Mutating a nanobody against a Lactobacillus bacteriocin immunity protein

The binder covers a mostly helical surface of this Lactobacillus bacteriocin immunity protein, where hydrophobic side chains lie among charged and polar ones. All structures and effects on binding described here come from computation, and none has been measured.

Target sequence: MFFNKKENEAEEAFKKQLETVANDPAVKANAALSNLIEAAVKKVEKSESIRSIASNLDTQLRSNFAENELPKAVISLQLDLARYSAVGANGVVLK

Starting nanobody: QVQLQESGGGLVQAGGSLRLSCAASGNIRRIYIMGWYRQAPGKEREFVAAITRNGGTSYADSVKGRFTISRDNAKNTVYLQMNSLKPEDTAVYYCASGGGTYWGQGTQVTVSS

Here is the predicted structure of the unmutated complex.
Amino acid sequence: MFFNKKENEAEEAFKKQLETVANDPAVKANAALSNLIEAAVKKVEKSESIRSIASNLDTQLRSNFAENELPKAVISLQLDLARYSAVGANGVVLK
Amino acid sequence: QVQLQESGGGLVQAGGSLRLSCAASGNIRRIYIMGWYRQAPGKEREFVAAITRNGGTSYADSVKGRFTISRDNAKNTVYLQMNSLKPEDTAVYYCASGGGTYWGQGTQVTVSS
Repeated sequence: MFFNKKENEAEEAFKKQLETVANDPAVKANAALSNLIEAAVKKVEKSESIRSIASNLDTQLRSNFAENELPKAVISLQLDLARYSAVGANGVVLK
Repeated sequence: QVQLQESGGGLVQAGGSLRLSCAASGNIRRIYIMGWYRQAPGKEREFVAAITRNGGTSYADSVKGRFTISRDNAKNTVYLQMNSLKPEDTAVYYCASGGGTYWGQGTQVTVSS
């Protein structure tokens, strides 16, 4: 696939980001939140579009939680999801 | 269920400034991340900046130090202050909710050299 290398790097970075959030103690303590993050990890593993995963995860978080119910780690993730949902793999910053 | 309306675009000389506004209305209780995006003709849409209700911000590297996103929660309005504008900032600027579910119609920003 012509975009393989750059998209693979973005997928791995996004998966690692999601796994870090999933391992946050406040996230692990909330089963509904944990399930949403883990579902997104599985979508990245299936190579679903980063744009689609980001849009769907953000929508699910907004539908199920008020901002003050979400751990800081999840709010930080949602800032990045806003970028990924608009620009896809190119929004993922490699560092 | 949410309406976003941008304003403040226009024509400006390089080095100049503009302030964009995005007013949100409708069922906005769970819209807590808002952002600005831009698209120049023939190019992919590009992230510019995003802000949470609590004031956390994120910026594209290309605009850091020049653009400032802010919000007035009482007015449900998000602003983009654009300083030191360059011709490469020329684009249609869109306001959007987090997740890309709701988008404004866009406002044109044109920076002449």

Numbering runs sequentially along each chain, without an antibody scheme. Every mutation is in the binder, whose binding loops are CDR1, CDR2 and CDR3. Each mutant is built on and compared with the best design so far, initially the starting nanobody.

1. Q: What does Thr52Phe do in CDR2? A: It ranks worse. Threonine rests against target Ile75 and Leu79, whereas the mutant cannot be placed reliably. A phenyl ring suits hydrophobic neighbours but may be too bulky here.

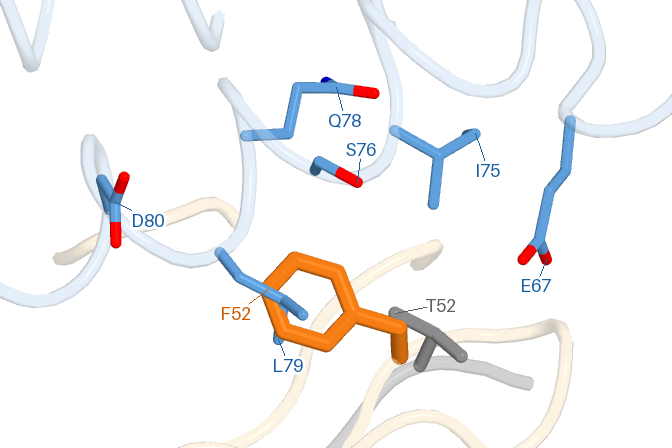
Thr52Phe is overlaid on the earlier pose near target Ile75 and Leu79, with the old side chain gray, the new one orange and target residues blue. Only one of the repeated predictions is pictured each time, with dashes for its possible hydrogen bonds; the text counts only contacts that most of the models share.

2. Q: How does neighbouring Ile51Tyr fare? A: It underperforms in silico. Isoleucine only grazes target Leu79, and the mutant's binding position is uncertain, so contacts offer little explanation.

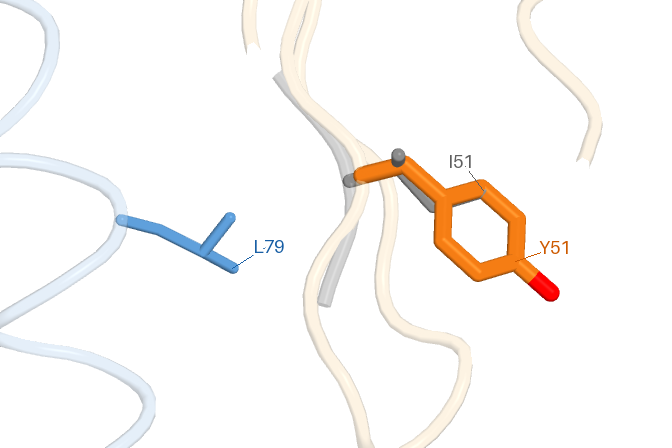
Ile51Tyr is overlaid on the earlier pose beside target Leu79.

3. Q: What follows from Gly56Val in CDR2? A: It comes out far ahead in the prediction and is carried forward. Glycine hardly reaches target Leu79, while valine nestles against both Ile75 and Leu79, probably burying hydrophobic surface. Binder Thr52 trades its contact with Ile75 for a hydrogen bond to target Glu67, and binder Ser58 loses its hydrogen bond to target Arg83.

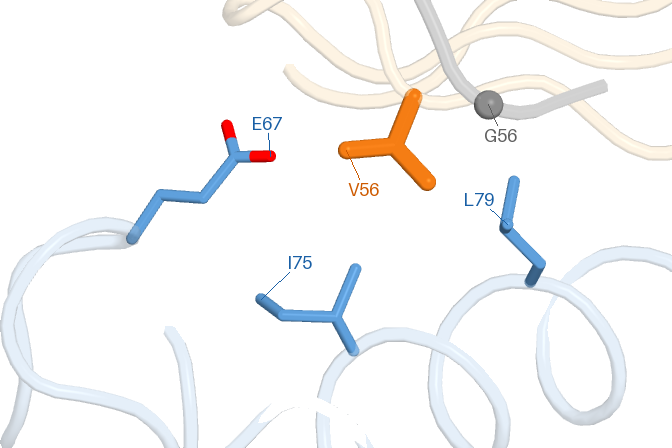
Gly56Val is shown with target Glu67, Ile75 and Leu79.

4. Q: What about Ser58Asp in the same loop? A: This mutant ranks better and becomes the best design so far. Aspartate keeps serine's contact with target Leu79 and adds a salt bridge to Arg83. That attraction apparently outweighs repulsion from nearby target Asp80.

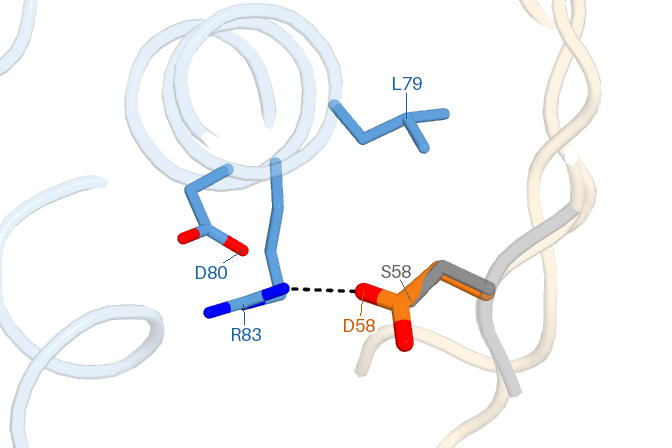
Ser58Asp is shown with target Leu79, Asp80 and Arg83.

5. Q: How does Arg29Ser+Ile33Val+Asn54Gly compare? A: By the model, it is far less likely to bind. In CDR1, position 29 has no stable contact either way, and valine at 33 keeps target Leu79 and Ala82 but loses Gln78. In CDR2, glycine gives up Asn54's hydrogen bonds to target Glu67 and Asn68. That polar loss is a plausible cause, though no mutation is isolated.

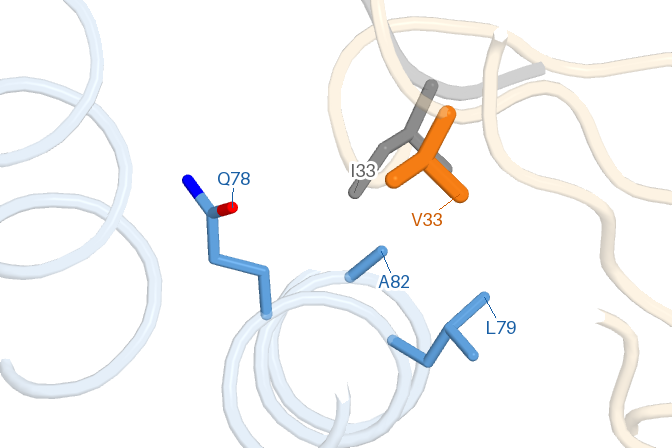
Ile33Val is shown with target Gln78, Leu79 and Ala82.

6. Q: What happens with Tyr32Ile+Ile33Trp+Thr52Ser? A: It falls far behind in the prediction, with no dependable placement. Beforehand, Tyr32 hydrogen-bonds to target Gln78, Ile33 lies against Gln78, Leu79 and Ala82, and Thr52 bonds to Glu67. Tryptophan may crowd the helix, but any of the mutations could contribute.

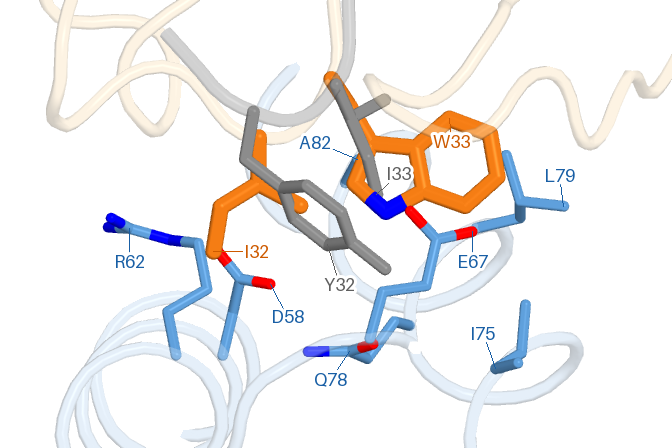
Ile33Trp and Tyr32Ile are overlaid on the earlier pose near target Arg62, Gln78, Leu79 and Ala82.

7. Q: What is the effect of Tyr32Gly+Ile33Val+Thr101Asn? A: It outperforms the best design so far in silico, and all three mutations are kept. Glycine surrenders tyrosine's contacts with target Glu67 and Gln78 and only skims Arg62. Valine holds Gln78 and Ala82, and Asn101 in CDR3 brushes Ser55, where threonine had no lasting partner. New hydrogen bonds link the backbones of binder Arg30 and Arg53 to target Arg62 and Glu67, and binder Tyr37 to the Ala82 backbone. A slimmer CDR1 may let the nanobody settle better, but the credit cannot be divided.

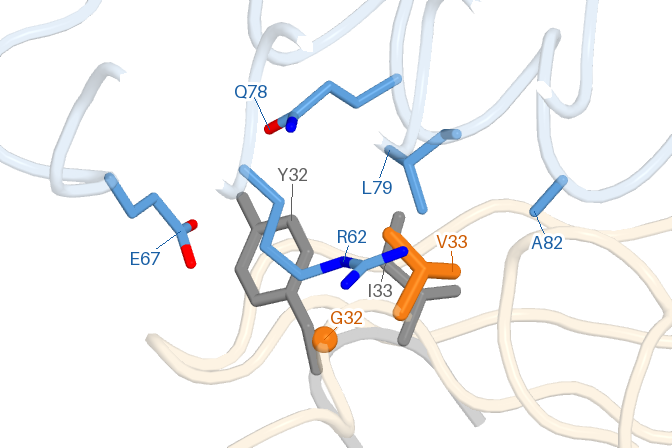
Ile33Val and Tyr32Gly are shown with target Arg62, Glu67, Gln78, Leu79 and Ala82.

8. Q: Does Arg30Ser in CDR1 matter? A: It ranks about level and is not adopted. Both residues bond to target Arg62 through their backbone, which suggests that the arginine side chain adds little.

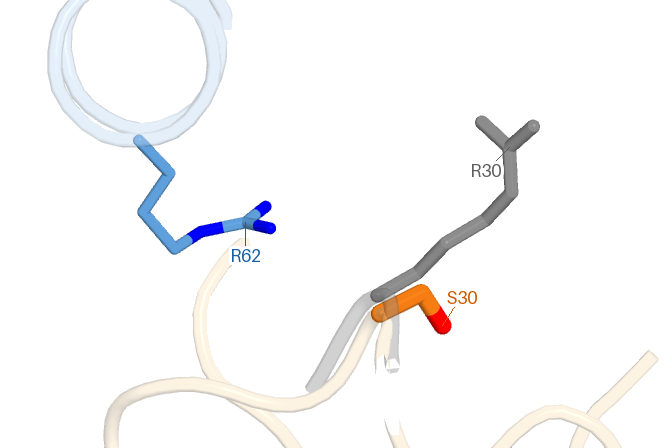
Arg30Ser is shown with target Arg62.

9. Q: How does Arg53Tyr in CDR2 perform? A: It ranks worse. The backbone bond to target Glu67 survives, but a positive charge near that glutamate is gone. Elsewhere, binder Arg45 approaches the like-charged target Arg51, and binder Asp61 loses its backbone bond to target Lys95. Any of these could matter.

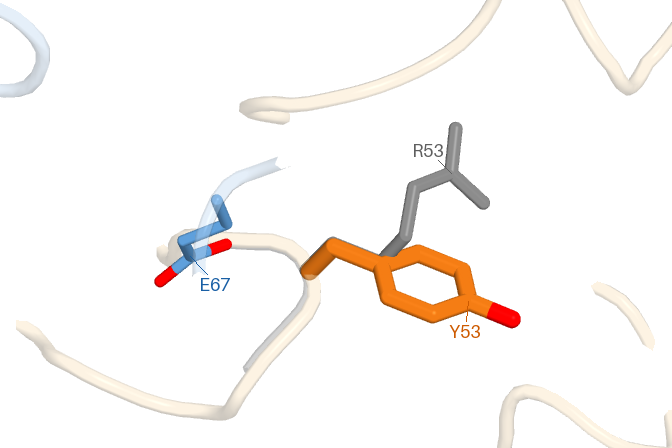
Arg53Tyr is shown with target Glu67.

10. Q: What comes of Val33His+Asp58Tyr+Gly99Leu? A: It underperforms by a wide margin in silico, and the model cannot position it with confidence. Tyrosine cannot replace Asp58's salt bridges, now to both target Arg83 and Lys95. Larger side chains also arrive where Val33 meets target Gln78 and Ala82, and where the backbone of CDR3's Gly99 bonds to Ser55. Lost charge and crowding are both possible causes.

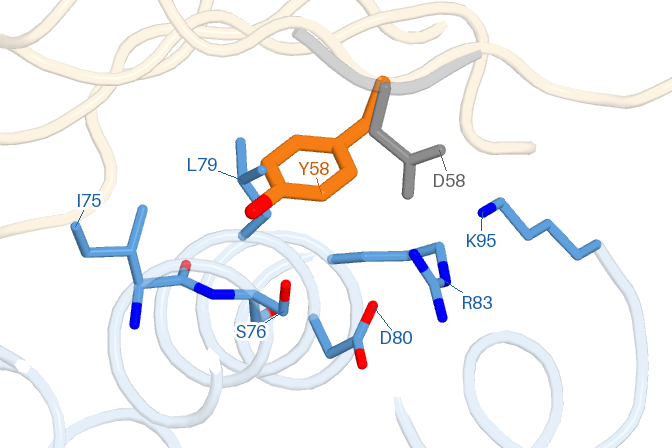
Asp58Tyr is overlaid on the earlier pose near target Leu79, Asp80, Arg83 and Lys95.

11. Q: What does Gly98Gln do in CDR3? A: The prediction is essentially unchanged, so glycine stays. Glycine lightly touches target Asp58 and Ala82, while glutamine reaches Arg62. Binder Gly99 swaps its bond to target Ser55 for one to Ala86, and Tyr37 loses its bond to Ala82. Gains and losses seem to cancel.

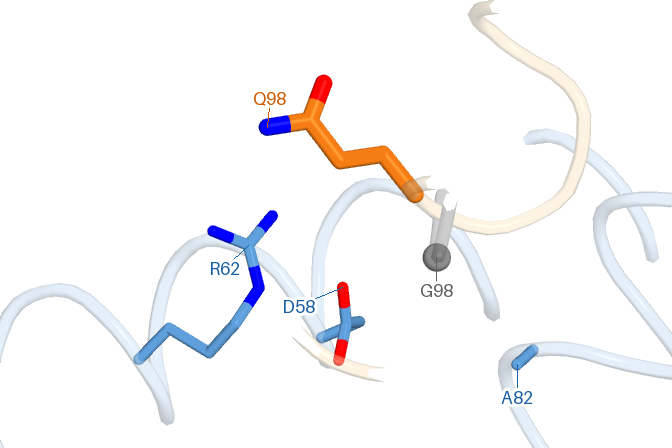
Gly98Gln is shown with target Asp58, Arg62 and Ala82.

12. Q: Where does Thr52Gly land? A: It ranks far worse. Threonine hydrogen-bonds to target Glu67 and leans on Leu79, whereas glycine retains only a faint touch of Leu79. Binder Arg53 also loses its backbone bond to Glu67, and Val56 leaves Ile75. Together with the phenylalanine result, this suggests that a small side chain, part polar and part hydrophobic, steadies CDR2.

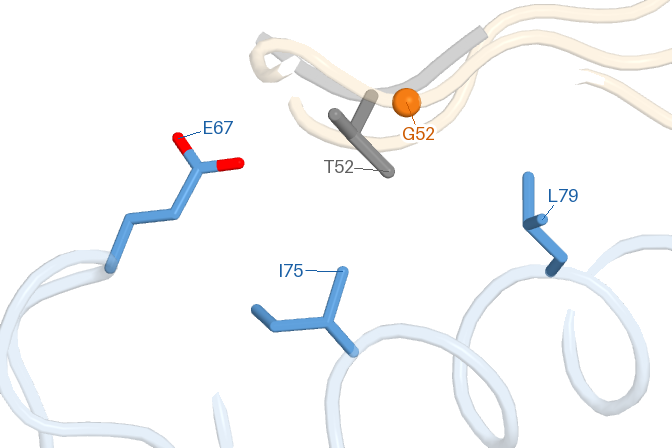
Thr52Gly is shown with target Glu67, Ile75 and Leu79.

13. Q: And Gly99Pro? A: The model finds it much less likely to bind and yields no trustworthy arrangement. Glycine's backbone bonds to target Ser55. Proline lacks an amide hydrogen and restricts the backbone, which may disrupt that bond or the shape of CDR3.

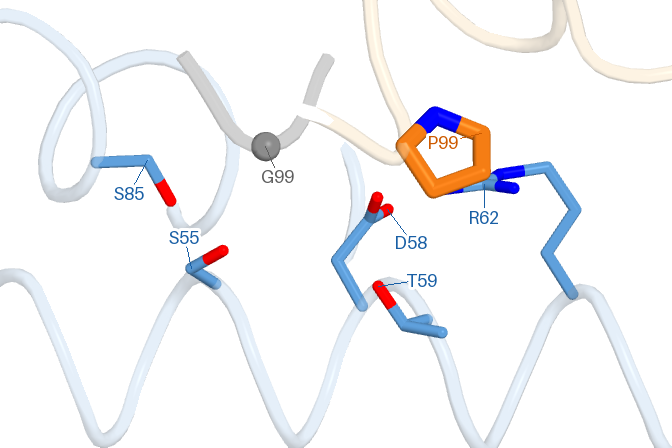
Gly99Pro is overlaid on the earlier pose near target Ser55, Asp58 and Ser85.

14. Q: How does Gly32Glu+Arg53Tyr+Val56Met fare? A: It comes out far behind in the prediction. Glutamate meets target Arg62 more fully than glycine does, and methionine adds Lys72 and Ser76 to valine's partners. However, the backbone bonds from binder positions 53 and 54 to target Glu67 disappear. Arg53Tyr already ranks worse alone, and the long methionine may further displace CDR2.

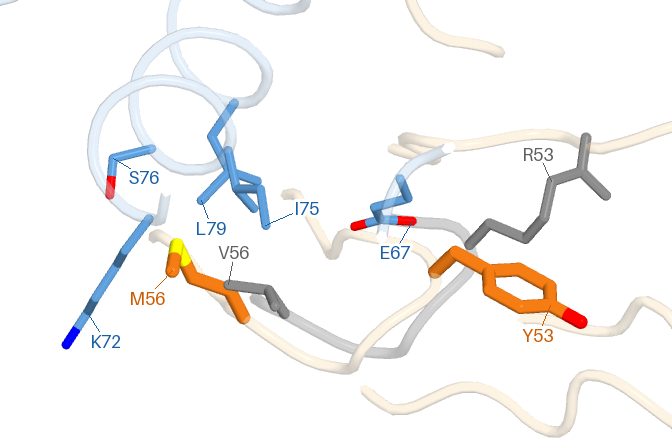
Val56Met and Arg53Tyr are shown with target Glu67, Lys72, Ile75, Ser76 and Leu79.

15. Q: What about Val56Ile? A: It underperforms in silico. Isoleucine keeps target Ile75 but loses Leu79, and binder Asp61's bond to target Lys95 goes too. Valine seems the right size for this site, with even one extra carbon fitting less well.

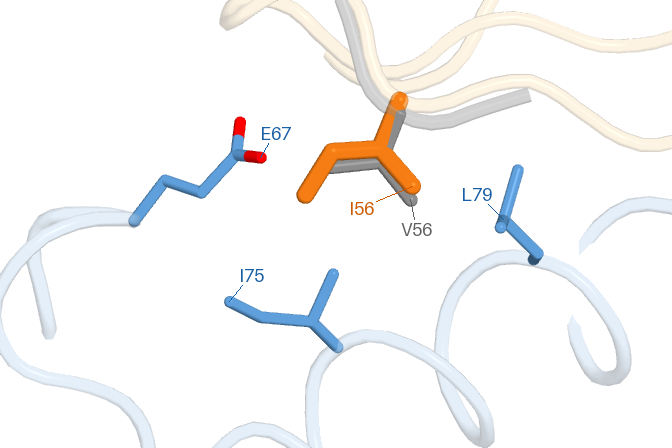
Val56Ile is shown with target Glu67, Ile75 and Leu79.

16. Q: What results from Arg30Phe+Val56Ile+Gly99Ala? A: The mutant ranks far worse. Phenylalanine preserves the backbone bond to target Arg62, but isoleucine makes only glancing contact with Ile75 and Leu79. Alanine presses against target Ser55 and Asp58, and its backbone bond shifts from Ser55 to Ser85. Val56Ile probably accounts for part of the drop, and the rest cannot be assigned.

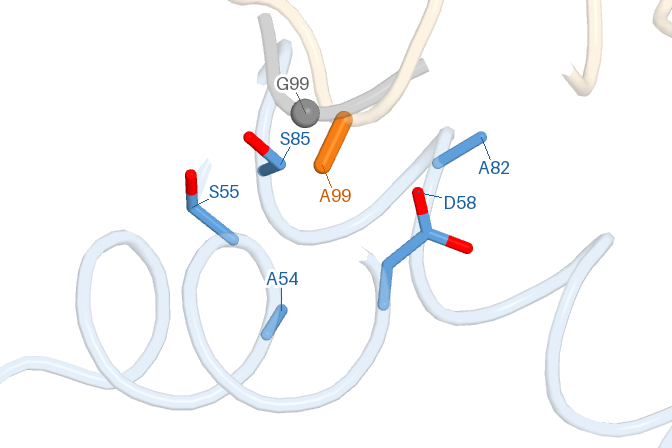
Gly99Ala is shown with target Ser55, Asp58 and Ser85.

17. Q: How does Val33Ile+Val56Ile+Gly99Ser compare? A: It is less likely to bind, by the model. Ile33 gains target Leu79, Ile56 loses it, and serine keeps the backbone bond to Ser55. Binder Arg30 lets go of target Arg62. Val56Ile alone also falls behind, so the other mutations are not clearly harmful.

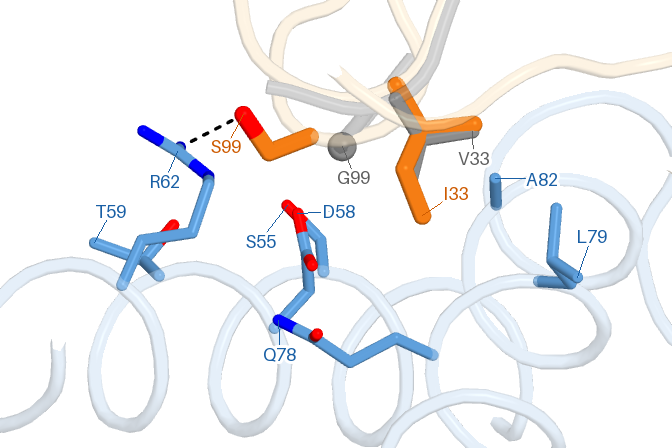
Val33Ile and Gly99Ser are shown with target Ser55, Gln78, Leu79 and Ala82.

18. Q: What happens with Arg30Tyr+Tyr59Gln+Gly98Ala? A: It ends up far behind in the prediction, without a reliable pose. Beforehand, Arg30 bonds to target Arg62 through its backbone, CDR2's Tyr59 grazes Lys95, and Gly98 skims Asp58 and Ala82. These modest contacts do not explain so large a drop.

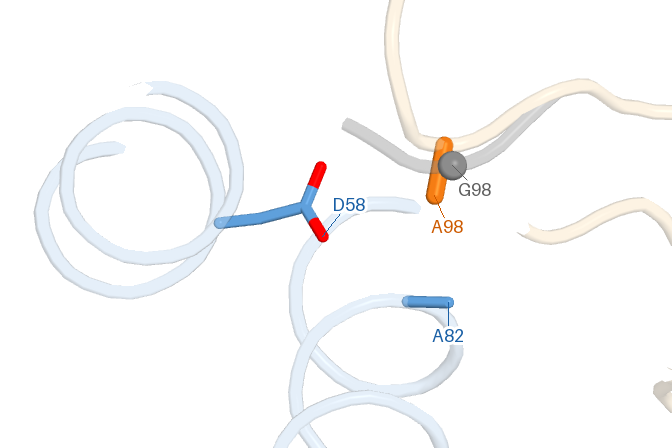
Gly98Ala is overlaid on the earlier pose beside target Asp58 and Ala82.

The best design overall is mutant 7, carrying Tyr32Gly+Ile33Val+Gly56Val+Ser58Asp+Thr101Asn. It ranks far better than the starting nanobody, and its interface is predicted with confidence.

Final nanobody: QVQLQESGGGLVQAGGSLRLSCAASGNIRRIGVMGWYRQAPGKEREFVAAITRNGVTDYADSVKGRFTISRDNAKNTVYLQMNSLKPEDTAVYYCASGGGNYWGQGTQVTVSS

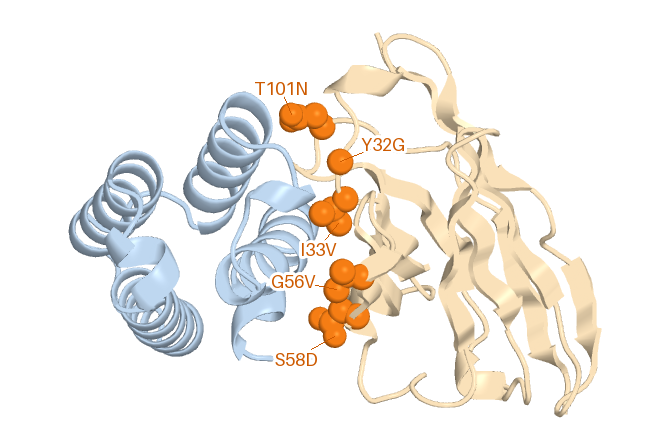
The final complex shows the target in pale blue and the binder in pale orange, with side chains that differ from the start as orange spheres.

What does this target want from a binder? The predictions favor a closely fitted CDR2: valine at 56 against target Ile75 and Leu79, threonine at 52 bridging Glu67 and Leu79, and a negative charge at 58 facing Arg83 and Lys95. They support keeping Arg53 and, less directly, Asn54, whose backbones bond to target Glu67. Binder framework residues Tyr37, Glu44, Phe47 and Trp103, never mutated here, cover the target helix from Ala82 to Asn90.

In the other loops, the predictions favor Gly32 and Val33 in combination with Asn101, along with glycine at 99 beside target Ser55. Serine at 30 and glutamine at 98 are tolerated. They disfavor tyrosine at 51 or 53, phenylalanine or glycine at 52, going beyond valine's size at 56, and proline at 99. Bulky residues at 33 are also suspect, though they appear only alongside other mutations.